# Designing a Binder for Ribonuclease VapC

Ribonuclease VapC, here from Archaea, belongs to a family of RNA-cutting toxins that cells keep in check with partner antitoxins.

Target sequence: MGVKICVDTDVIIEVLRGHEPAVGHIRELEEEGATFSTTSINVFELYYGALKSRKAEQNLNSVGKLLERLVILDFTAAVAERAGEILTELEAKGRAMALRDLFIGTTALVNGYTLLTRNVEHFKRIEGLKLLTVP

The binder is a 76-residue protein with four helices.

Starting design: HRLTLLEVLLEMAGDRDARRFIAYTHFYFRPLSALEEELSGEERARARRFIELFEKVQAGEGTDEDEEEMEELIRQ

Backbone model:
Amino acid sequence: MGVKICVDTDVIIEVLRGHEPAVGHIRELEEEGATFSTTSINVFELYYGALKSRKAEQNLNSVGKLLERLVILDFTAAVAERAGEILTELEAKGRAMALRDLFIGTTALVNGYTLLTRNVEHFKRIEGLKLLTVP
Amino acid sequence: HRLTLLEVLLEMAGDRDARRFIAYTHFYFRPLSALEEELSGEERARARRFIELFEKVQAGEGTDEDEEEMEELIRQ
Repeated sequence: MGVKICVDTDVIIEVLRGHEPAVGHIRELEEEGATFSTTSINVFELYYGALKSRKAEQNLNSVGKLLERLVILDFTAAVAERAGEILTELEAKGRAMALRDLFIGTTALVNGYTLLTRNVEHFKRIEGLKLLTVP
Repeated sequence: HRLTLLEVLLEMAGDRDARRFIAYTHFYFRPLSALEEELSGEERARARRFIELFEKVQAGEGTDEDEEEMEELIRQ
């Protein structure tokens, strides 16, 4: 099907928990031929956690295997510009958004990816971003 | 030869050390992904507790009970 899916670290934890709806969503999307991505911000988070662990070498290898299955969406100048526009628009309406979510969501938006997340309420503040929820 | 995304994730799910570092990543950065009113006090306490246990275990100071609590927090 060619659907472009960006996964957030929160979805990764749900699969590792054995949460069947999350596992089932990933399975269905794979069967449909989805392209999976994550953002360089999520990559930073994964490397940070692995490096903080006692078995850092082993865990870094696991991160490497995981990242080989994902397109990495960079936080570019174009993404940064769009994120600034989104945040100022939200502030004009008396709203706010945490920067982590703003950067992740805007990266997915600019690259045309649907974001797979547990935090739909956070991300729906980004107009035009397509979202899939993990219950 | 080459695993799918799901197969890699399930392999990590069977690896206790992988589960723990991924959970640590999630709990450590979650406060940065939420505004004050978007996380409950219970959610914040759960994150702080997991971080505390993880660091204790990494320092070689964790008990069996601490390790069981870490697994419970991952499952929630």

The site lies mostly on the target's helices. Ile12, Ile13, Leu16 and Leu66 offer nonpolar surface, Phe44 and Tyr48 offer aromatic rings, and Lys52, Arg54, Lys55, Lys65 and Arg69 bring positive charge. Every structure and every change in binding below is computed by a model; none has been measured.

## 1. Tyr24, His26 and Arg30

Problem: In the binder's helix 2, we put phenylalanine in place of Tyr24, valine in place of His26 and leucine in place of Arg30. What happens?

Solution: The modelled interface improves, and all three substitutions are carried forward. Tyr24 packs against the target's Lys52; Phe24 keeps that and adds Gly49. His26 hydrogen-bonds to target Asp10 and packs on Ile13, whereas Val26 packs on Thr9 and Ile13. Residue 30 has no steady contact either way. Perhaps nonpolar valine beside Ile13 repays the lost hydrogen bond.

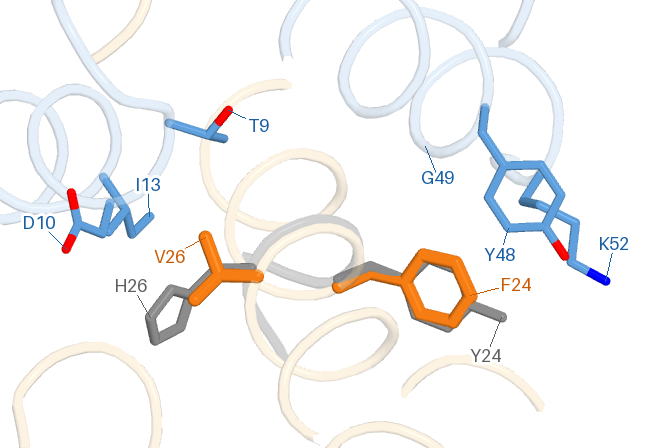
Phenylalanine in place of Tyr24 and valine in place of His26 (old side chains gray, new ones orange), near target residues Asp10, Ile13, Gly49 and Lys52 (blue). The close-ups each come from a single predicted structure, whose polar contacts are dashed; some don't hold up in repeat predictions, and the text doesn't count them.

## 2. Leu6, Ala13, Ala18 and Phe29

Problem: This mutant has glutamine in place of Leu6 and leucine in place of Ala13 in helix 1, with glycine in place of Ala18 and tryptophan in place of Phe29 in helix 2. Does it hold?

Solution: Predicted affinity decreases sharply, so the best design so far stands. The model finds no dependable placement for this mutant. At stake are Leu6's packing on target Ile26 and Arg27, Ala13's on Leu16, and Phe29's on Phe44, Glu45 and Tyr48; Ala18 makes only slight contact. Polar glutamine probably suits the surface by Ile26 poorly, but the four substitutions cannot be separated.

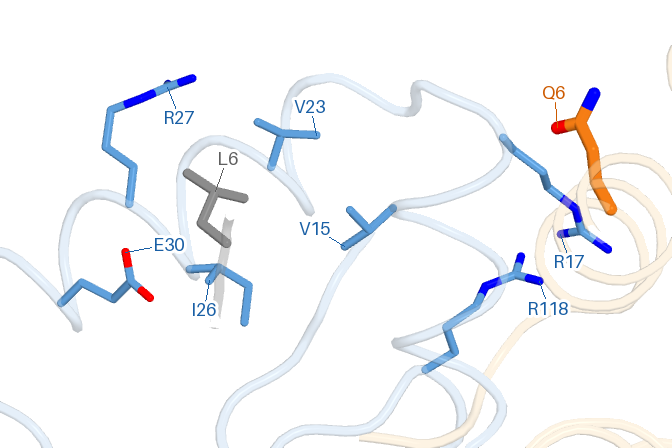
Glutamine in place of Leu6, laid onto the earlier design's pose, near target residues Val23, Ile26, Arg27 and Glu30.

## 3. Thr25, Tyr28 and Glu38

Problem: Now glycine in place of Thr25 and lysine in place of Tyr28, both in helix 2, join aspartate in place of Glu38 in the following loop. Can the interface spare the originals?

Solution: The mutant is expected to be a much weaker binder and is set aside, its pose too uncertain to read. In the best design so far, Thr25 hydrogen-bonds to the backbone of target Glu45, Tyr28 hydrogen-bonds to and packs on Tyr48, and Glu38 forms a salt bridge with Arg125. Glycine has no side chain to replace threonine's bond, a likely part of the loss.

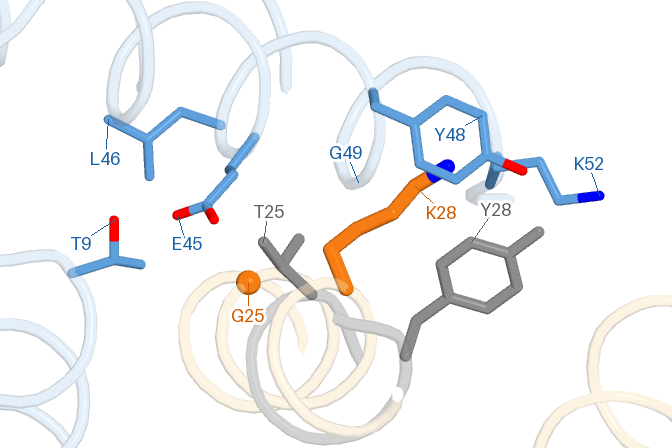
Glycine in place of Thr25 and lysine in place of Tyr28, laid onto the earlier design's pose, near target residues Glu45 and Tyr48.

## 4. Val26, Ala34 and Glu38

Problem: Take isoleucine in place of Val26 in helix 2, isoleucine in place of Ala34 and alanine in place of Glu38, the last two in the loop. Is a little more nonpolar bulk welcome?

Solution: The predicted effect is strongly negative, and nothing is kept. Val26 had packed on target Thr9 and Ile13, Ala34 had grazed Ala98 and His122, and Glu38 had paired with Arg125. No reliable new pose emerges. Alanine carries no charge to meet Arg125, which may contribute, though the added bulk could matter too.

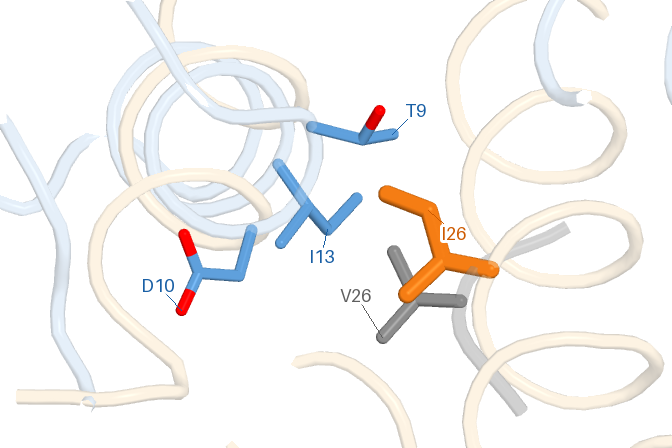
Isoleucine in place of Val26, laid onto the earlier design's pose, near target residues Thr9, Asp10 and Ile13.

## 5. Val8, Phe21 and Ile74

Problem: Here tyrosine stands in place of Val8 in helix 1, threonine in place of Phe21 in helix 2 and tryptophan in place of Ile74 in helix 4. Which way does the prediction move?

Solution: It moves steeply down; the best design so far is unchanged. Val8 packs on the target's Lys65, Leu66 and Arg69, while Phe21 packs on Gly49, Ala50, Asn59 and Val63. Ile74 only brushes Arg17. The model cannot place the mutant with any assurance. Threonine is much smaller than phenylalanine and probably fills Phe21's place badly.

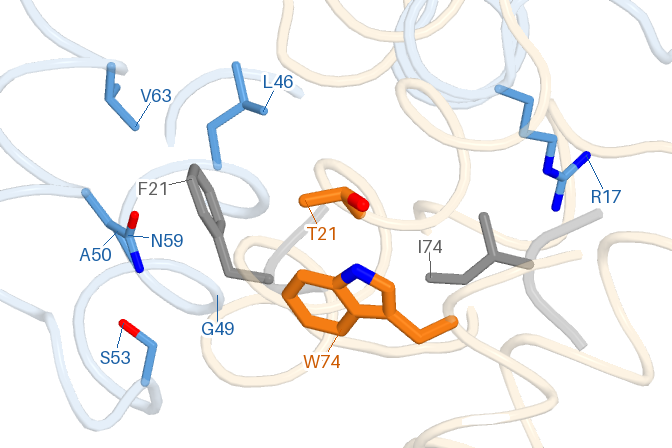
Threonine in place of Phe21 and tryptophan in place of Ile74, laid onto the earlier design's pose, near target residues Arg17, Gly49, Ala50 and Val63.

## 6. Phe21, Glu38 and Ile74

Problem: The same region is tested with glycine in place of Phe21, aspartate in place of Glu38 and serine in place of Ile74. What should we expect?

Solution: A much weaker binder, according to the model, so these substitutions are dropped. Phe21's broad packing, Glu38's salt bridge with target Arg125 and Ile74's faint touch on Arg17 are all put at risk, and the new pose is unreliable. Glycine removes the whole ring at position 21, a plausible but unisolated cause.

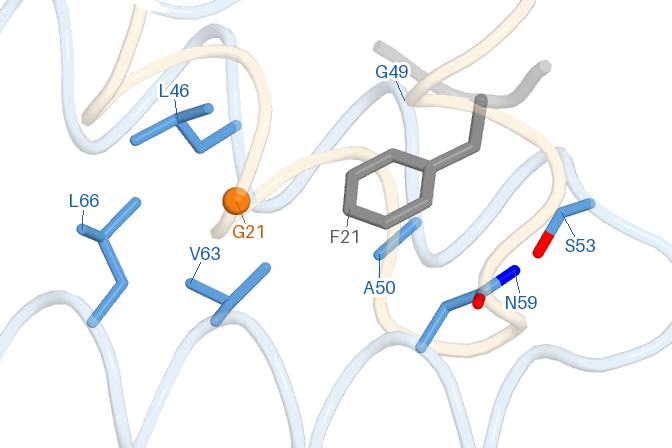
Glycine in place of Phe21, laid onto the earlier design's pose, near target residues Gly49, Ala50, Asn59 and Val63.

## 7. Leu3, Thr4, Leu9 and Phe24

Problem: Consider phenylalanine in place of Leu3 and arginine in place of Thr4 in the first loop, tyrosine in place of Leu9 in helix 1, and leucine in place of Phe24 in helix 2. Do they help?

Solution: No: the modelled interface deteriorates badly, and the mutant is rejected. Leu3 and Thr4 make only light contact near target Arg69, but Leu9 packs on Val15 and Leu66, and Phe24 on Gly49 and Lys52. The predicted pose is not trustworthy. Tyrosine's polar hydroxyl may fit poorly beside Val15 and Leu66.

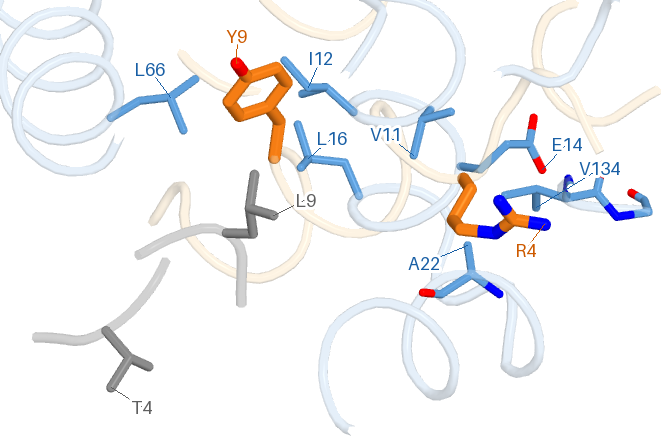
Arginine in place of Thr4 and tyrosine in place of Leu9, laid onto the earlier design's pose, near target residues Ile12, Leu16 and Leu66.

## 8. Glu11, Leu35 and Ile74

Problem: With leucine in place of Glu11 in helix 1, valine in place of Leu35 in the loop and tyrosine in place of Ile74 in helix 4, does predicted binding rise?

Solution: Predicted affinity decreases, less drastically than in the previous mutant, and the best design so far remains. Tyr74 actually gains packing on target Ile13 and Arg17 and hydrogen bonds to the backbone of Leu16 and Arg17. Val35 keeps Ala96 and Met97. Leu11, however, loses Glu11's light contact with Lys65, and Met12 and Arg19 each lose some packing. Losing a negative charge near Lys65 may outweigh the gains.

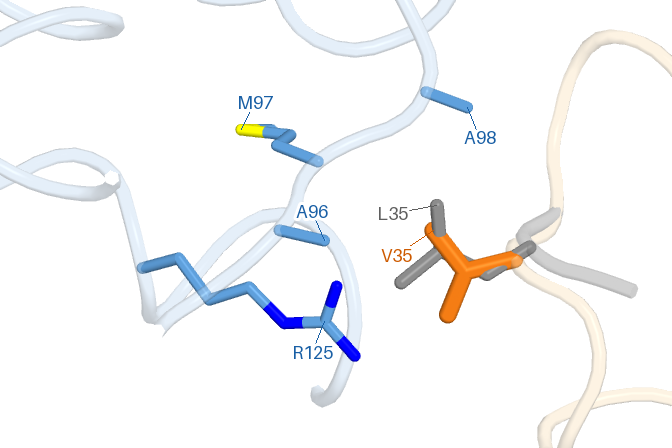
Valine in place of Leu35, near target residues Ala96, Met97, Ala98 and Arg125.

## 9. Arg20, Ile22 and Ser40

Problem: Phenylalanine goes in place of Arg20 and valine in place of Ile22, both in helix 2, with proline in place of Ser40 in the loop. Is the smaller residue at 22 a handicap?

Solution: Apparently not: the mutant is expected to be a stronger binder, and all three substitutions are carried forward. Val22 still packs on target Ile13 and Leu16 and now reaches Ile12 and Leu46. Phe20 merely grazes Arg54, and Pro40 touches nothing steadily. Asp17 gains a salt bridge with Arg54, although Thr25 loses its bond to Glu45. Val22's wider nonpolar contact may help, but no substitution is isolated.

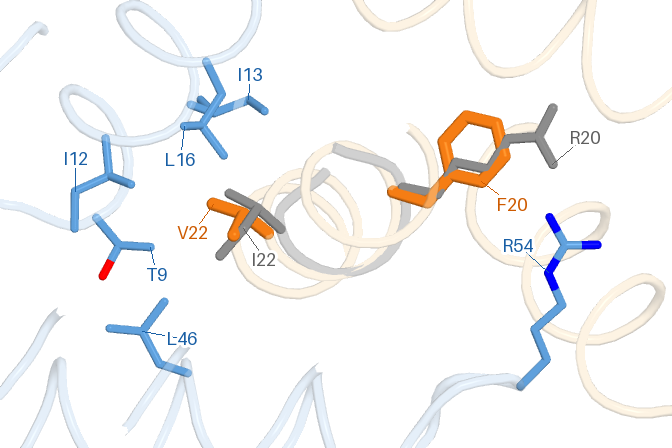
Phenylalanine in place of Arg20 and valine in place of Ile22, near target residues Ile12, Ile13, Leu16, Leu46 and Arg54.

## 10. Leu30, Gly41, Glu42 and Phe54

Problem: Next come lysine in place of Leu30 in helix 2, and, in helix 3, proline in place of Gly41, alanine in place of Glu42 and tyrosine in place of Phe54. Do changes largely away from the target matter?

Solution: The predicted effect is strongly negative, so none is kept. Phe54 packs on target Lys52 and Ser53; Tyr54 only grazes Gly49 and Ser53. The other three positions lack steady contacts before and after. Asp17's salt bridge with Arg54 also disappears. That lost charge pairing may contribute, but the contacts do not fully explain so large a fall.

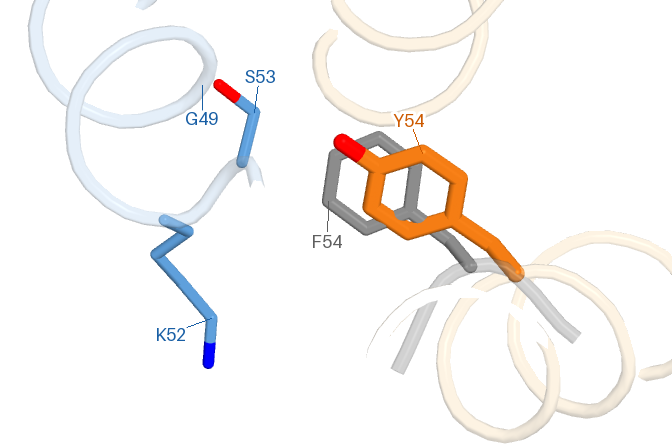
Tyrosine in place of Phe54, near target residues Gly49, Lys52 and Ser53.

## 11. Ala13, Ala23 and Phe29

Problem: Suppose tyrosine replaces a small residue, in place of Ala13 in helix 1, while helix 2 takes glutamine in place of Ala23 and leucine in place of Phe29. Is there room?

Solution: The model suggests not: predicted affinity drops heavily, and the best design so far stays. Ala13 packs on target Leu16, Ala23 on Ile13, and Phe29 on Phe44, Glu45 and Tyr48. No firm pose replaces these contacts. Tyrosine is far larger than alanine and may crowd Leu16.

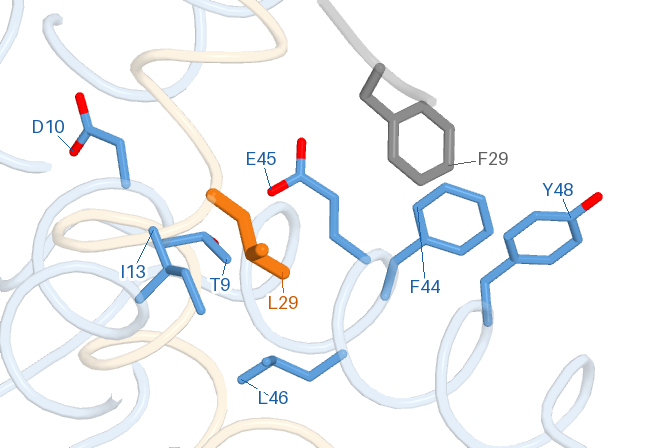
Leucine in place of Phe29, laid onto the earlier design's pose, near target residues Phe44, Glu45 and Tyr48.

## 12. Leu6, Met12 and Ser33

Problem: Glutamine in place of Leu6 returns in new company: tyrosine in place of Met12, also in helix 1, and valine in place of Ser33 in helix 2. Does the company change the answer?

Solution: It does not; the mutant is expected to be a far weaker binder and is discarded. Leu6 packs on target Ile26 and Arg27, Met12 packs on Leu16, Ser62 and Leu66, and Ser33's backbone hydrogen-bonds to His122. The new arrangement cannot be trusted. Glutamine's polarity beside Ile26 again offers a reasonable, unproven explanation.

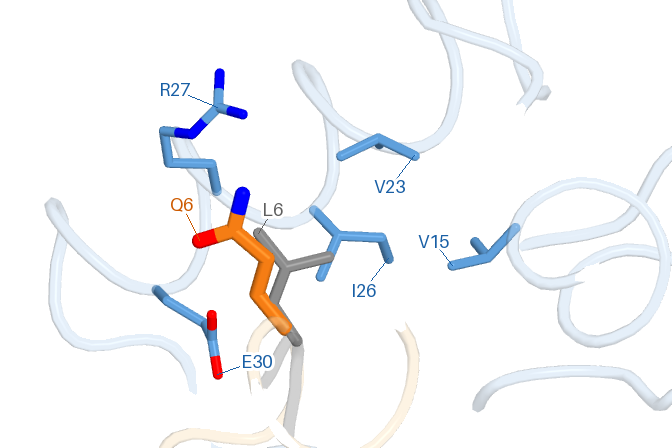
Glutamine in place of Leu6, near target residues Val23, Ile26, Arg27 and Glu30.

## 13. Glu52, Gln58 and Arg75

Problem: Try alanine in place of Glu52 and threonine in place of Gln58 in helix 3, plus aspartate in place of Arg75 in helix 4. How much does this edge of the interface count?

Solution: Little, it seems: predicted binding holds level, and the best design so far is retained. Residue 52 has no steady contact in either version. Gln58 packs on target Ser53, while Thr58 lightly touches Lys52, Ser53 and Arg54. Arg75's backbone hydrogen bond to Arg17 gives way to a light touch from Asp75. Opposite charges near Arg17 may soften that loss.

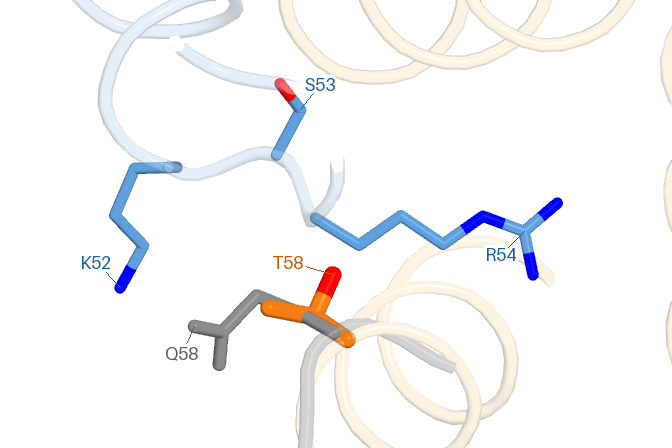
Threonine in place of Gln58, near target residues Lys52, Ser53 and Arg54.

## 14. Leu5, Met12 and Phe29

Problem: Three conservative swaps follow: isoleucine in place of Leu5 and leucine in place of Met12 in helix 1, and tyrosine in place of Phe29 in helix 2. Are they harmless?

Solution: Far from it: the modelled interface deteriorates greatly, and the substitutions are refused. Ile5 keeps its backbone bond to target Glu30 and its packing on Phe36, Arg69 and Leu70. But Leu12 retains only Ser62, losing Leu16 and Leu66, and Tyr29 retains only Glu45, losing Phe44 and Tyr48. The lost nonpolar and aromatic packing probably matters, though its shares are unknown.

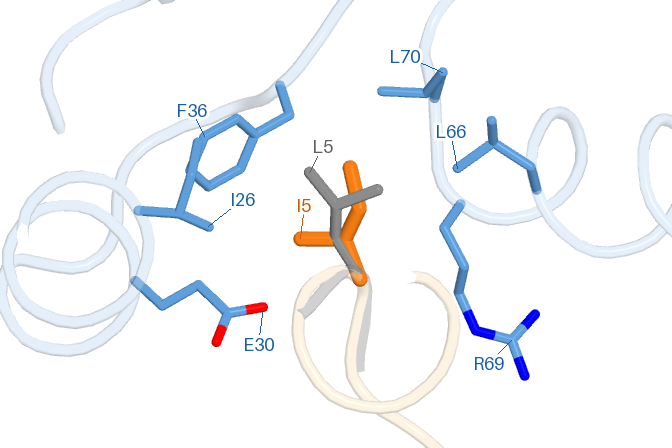
Isoleucine in place of Leu5, near target residues Glu30, Phe36, Leu66, Arg69 and Leu70.

## 15. Ala13, Leu32 and Val57

Problem: What of threonine in place of Ala13 in helix 1, methionine in place of Leu32 in helix 2 and leucine in place of Val57 in helix 3?

Solution: Predicted affinity is essentially unchanged, so the best design so far is kept. Thr13 still packs on target Leu16, Met32 keeps its backbone hydrogen bond with the backbone of Arg100, and Leu57 still packs on Arg54. Only Val22's packing on Leu46 disappears. Threonine's modest size may be why position 13 tolerates it.

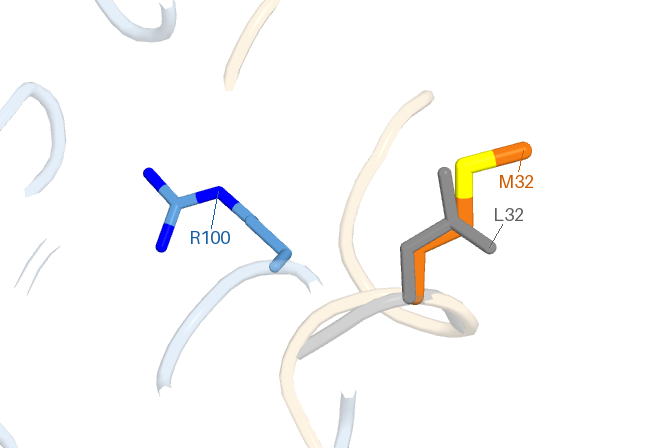
Methionine in place of Leu32, near target residue Arg100.

## 16. Leu5, Arg19 and Arg75

Problem: Isoleucine in place of Leu5 appears again, now with glutamine in place of Arg19 in helix 2 and lysine in place of Arg75 in helix 4. Does it fare better here?

Solution: The mutant is predicted to bind much more weakly, and nothing is carried forward. Leu5 packs on target Phe36, Arg69 and Leu70, Arg19 packs on Leu16, and Arg75's backbone bonds to Arg17. With no reliable pose for the mutant, the contacts cannot say which substitution does the harm.

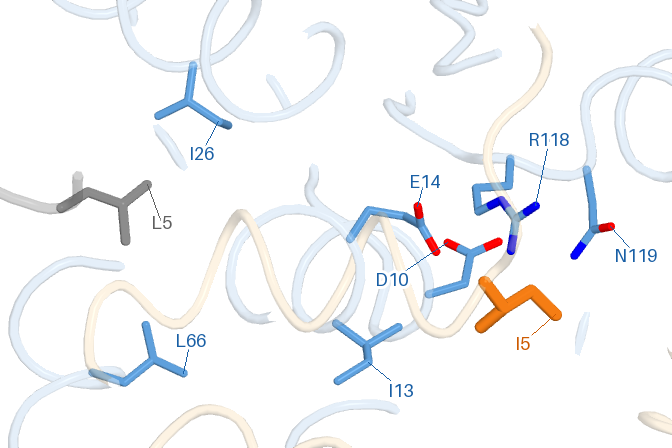
Isoleucine in place of Leu5, laid onto the earlier design's pose, near target residues Ile13, Ile26 and Leu66.

## 17. Leu10, Pro31, Gln58 and Arg75

Problem: Threonine in place of Gln58 and aspartate in place of Arg75 come back, joined by glutamine in place of Leu10 in helix 1 and glutamate in place of Pro31 in helix 2. Does the new pairing matter?

Solution: The predicted effect is positive, and all four substitutions are carried forward. Gln10 lightly touches target Val23 and Arg27, Glu31 touches nothing steadily, Thr58 packs on Arg54, and Asp75 keeps the backbone bond to Arg17. Thr25 regains its bond to Glu45's backbone, while Tyr28 loses its bond to Tyr48. Polar Gln10 may suit the edge near Arg27, but the credit remains shared.

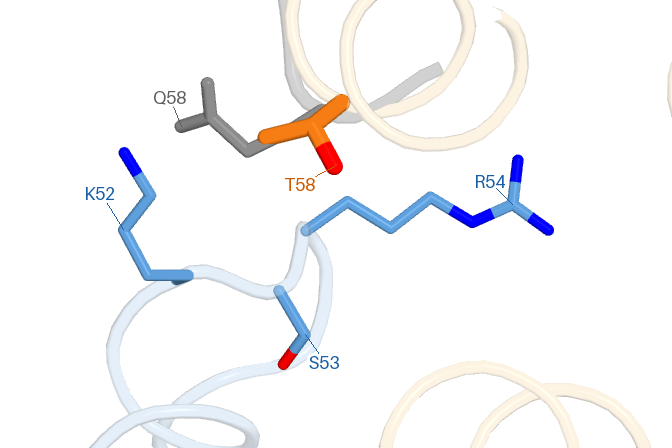
Threonine in place of Gln58, near target residues Lys52, Ser53 and Arg54.

## The overall best

The last mutant is the overall best, and is predicted to bind far more strongly than the starting design.

Final design: HRLTLLEVLQEMAGDRDARFFVAFTVFYFLELSALEEELPGEERARARRFIELFEKVTAGEGTDEDEEEMEELIDQ

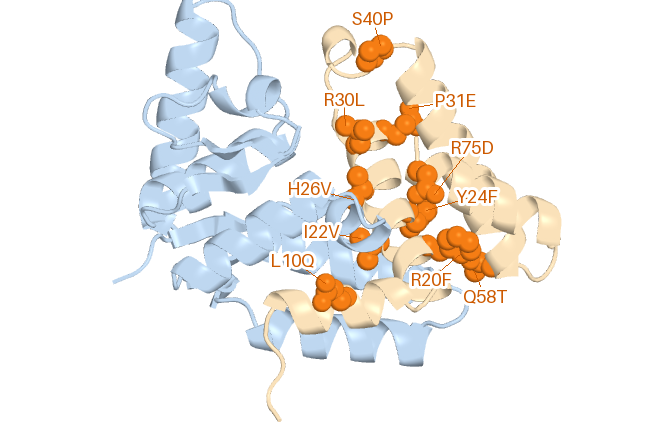
The whole final complex, with the target pale blue, the binder pale orange and the side chains that differ from the start shown as orange spheres.

## What this target wants from a binder

The predictions favor a nonpolar core on binder helices 1 and 2. Leu6, Leu9 and Met12 face target residues such as Ile26, Val15 and Leu66, while Val22 and Val26 meet Ile13. Small residues suit position 13: threonine is tolerated, whereas leucine and tyrosine appear only in failing mutants.

Aromatic residues are favored at 21, 24 and 29. Phe21 covers Gly49 to Val63, Phe24 lies on Lys52, and Phe29 meets Phe44 and Tyr48. Tryptophan, leucine and tyrosine at 29 all sit in mutants that fall sharply, always in company.

Charge belongs at the rim: Asp17 facing Arg54 and Lys55, Glu11 facing Lys65, and Glu38 facing Arg125. Thr25 adds a hydrogen bond to Glu45's backbone.

The predictions advise against polar glutamine at 6, shrinking Phe21, and removing or shortening Glu38. They also counsel caution with isoleucine at 5, whose contacts look sound yet whose mutants both fall. Positions 58 and 75 are more forgiving, accepting threonine and aspartate. Since substitutions always came in groups, these are leanings to test singly, not settled rules.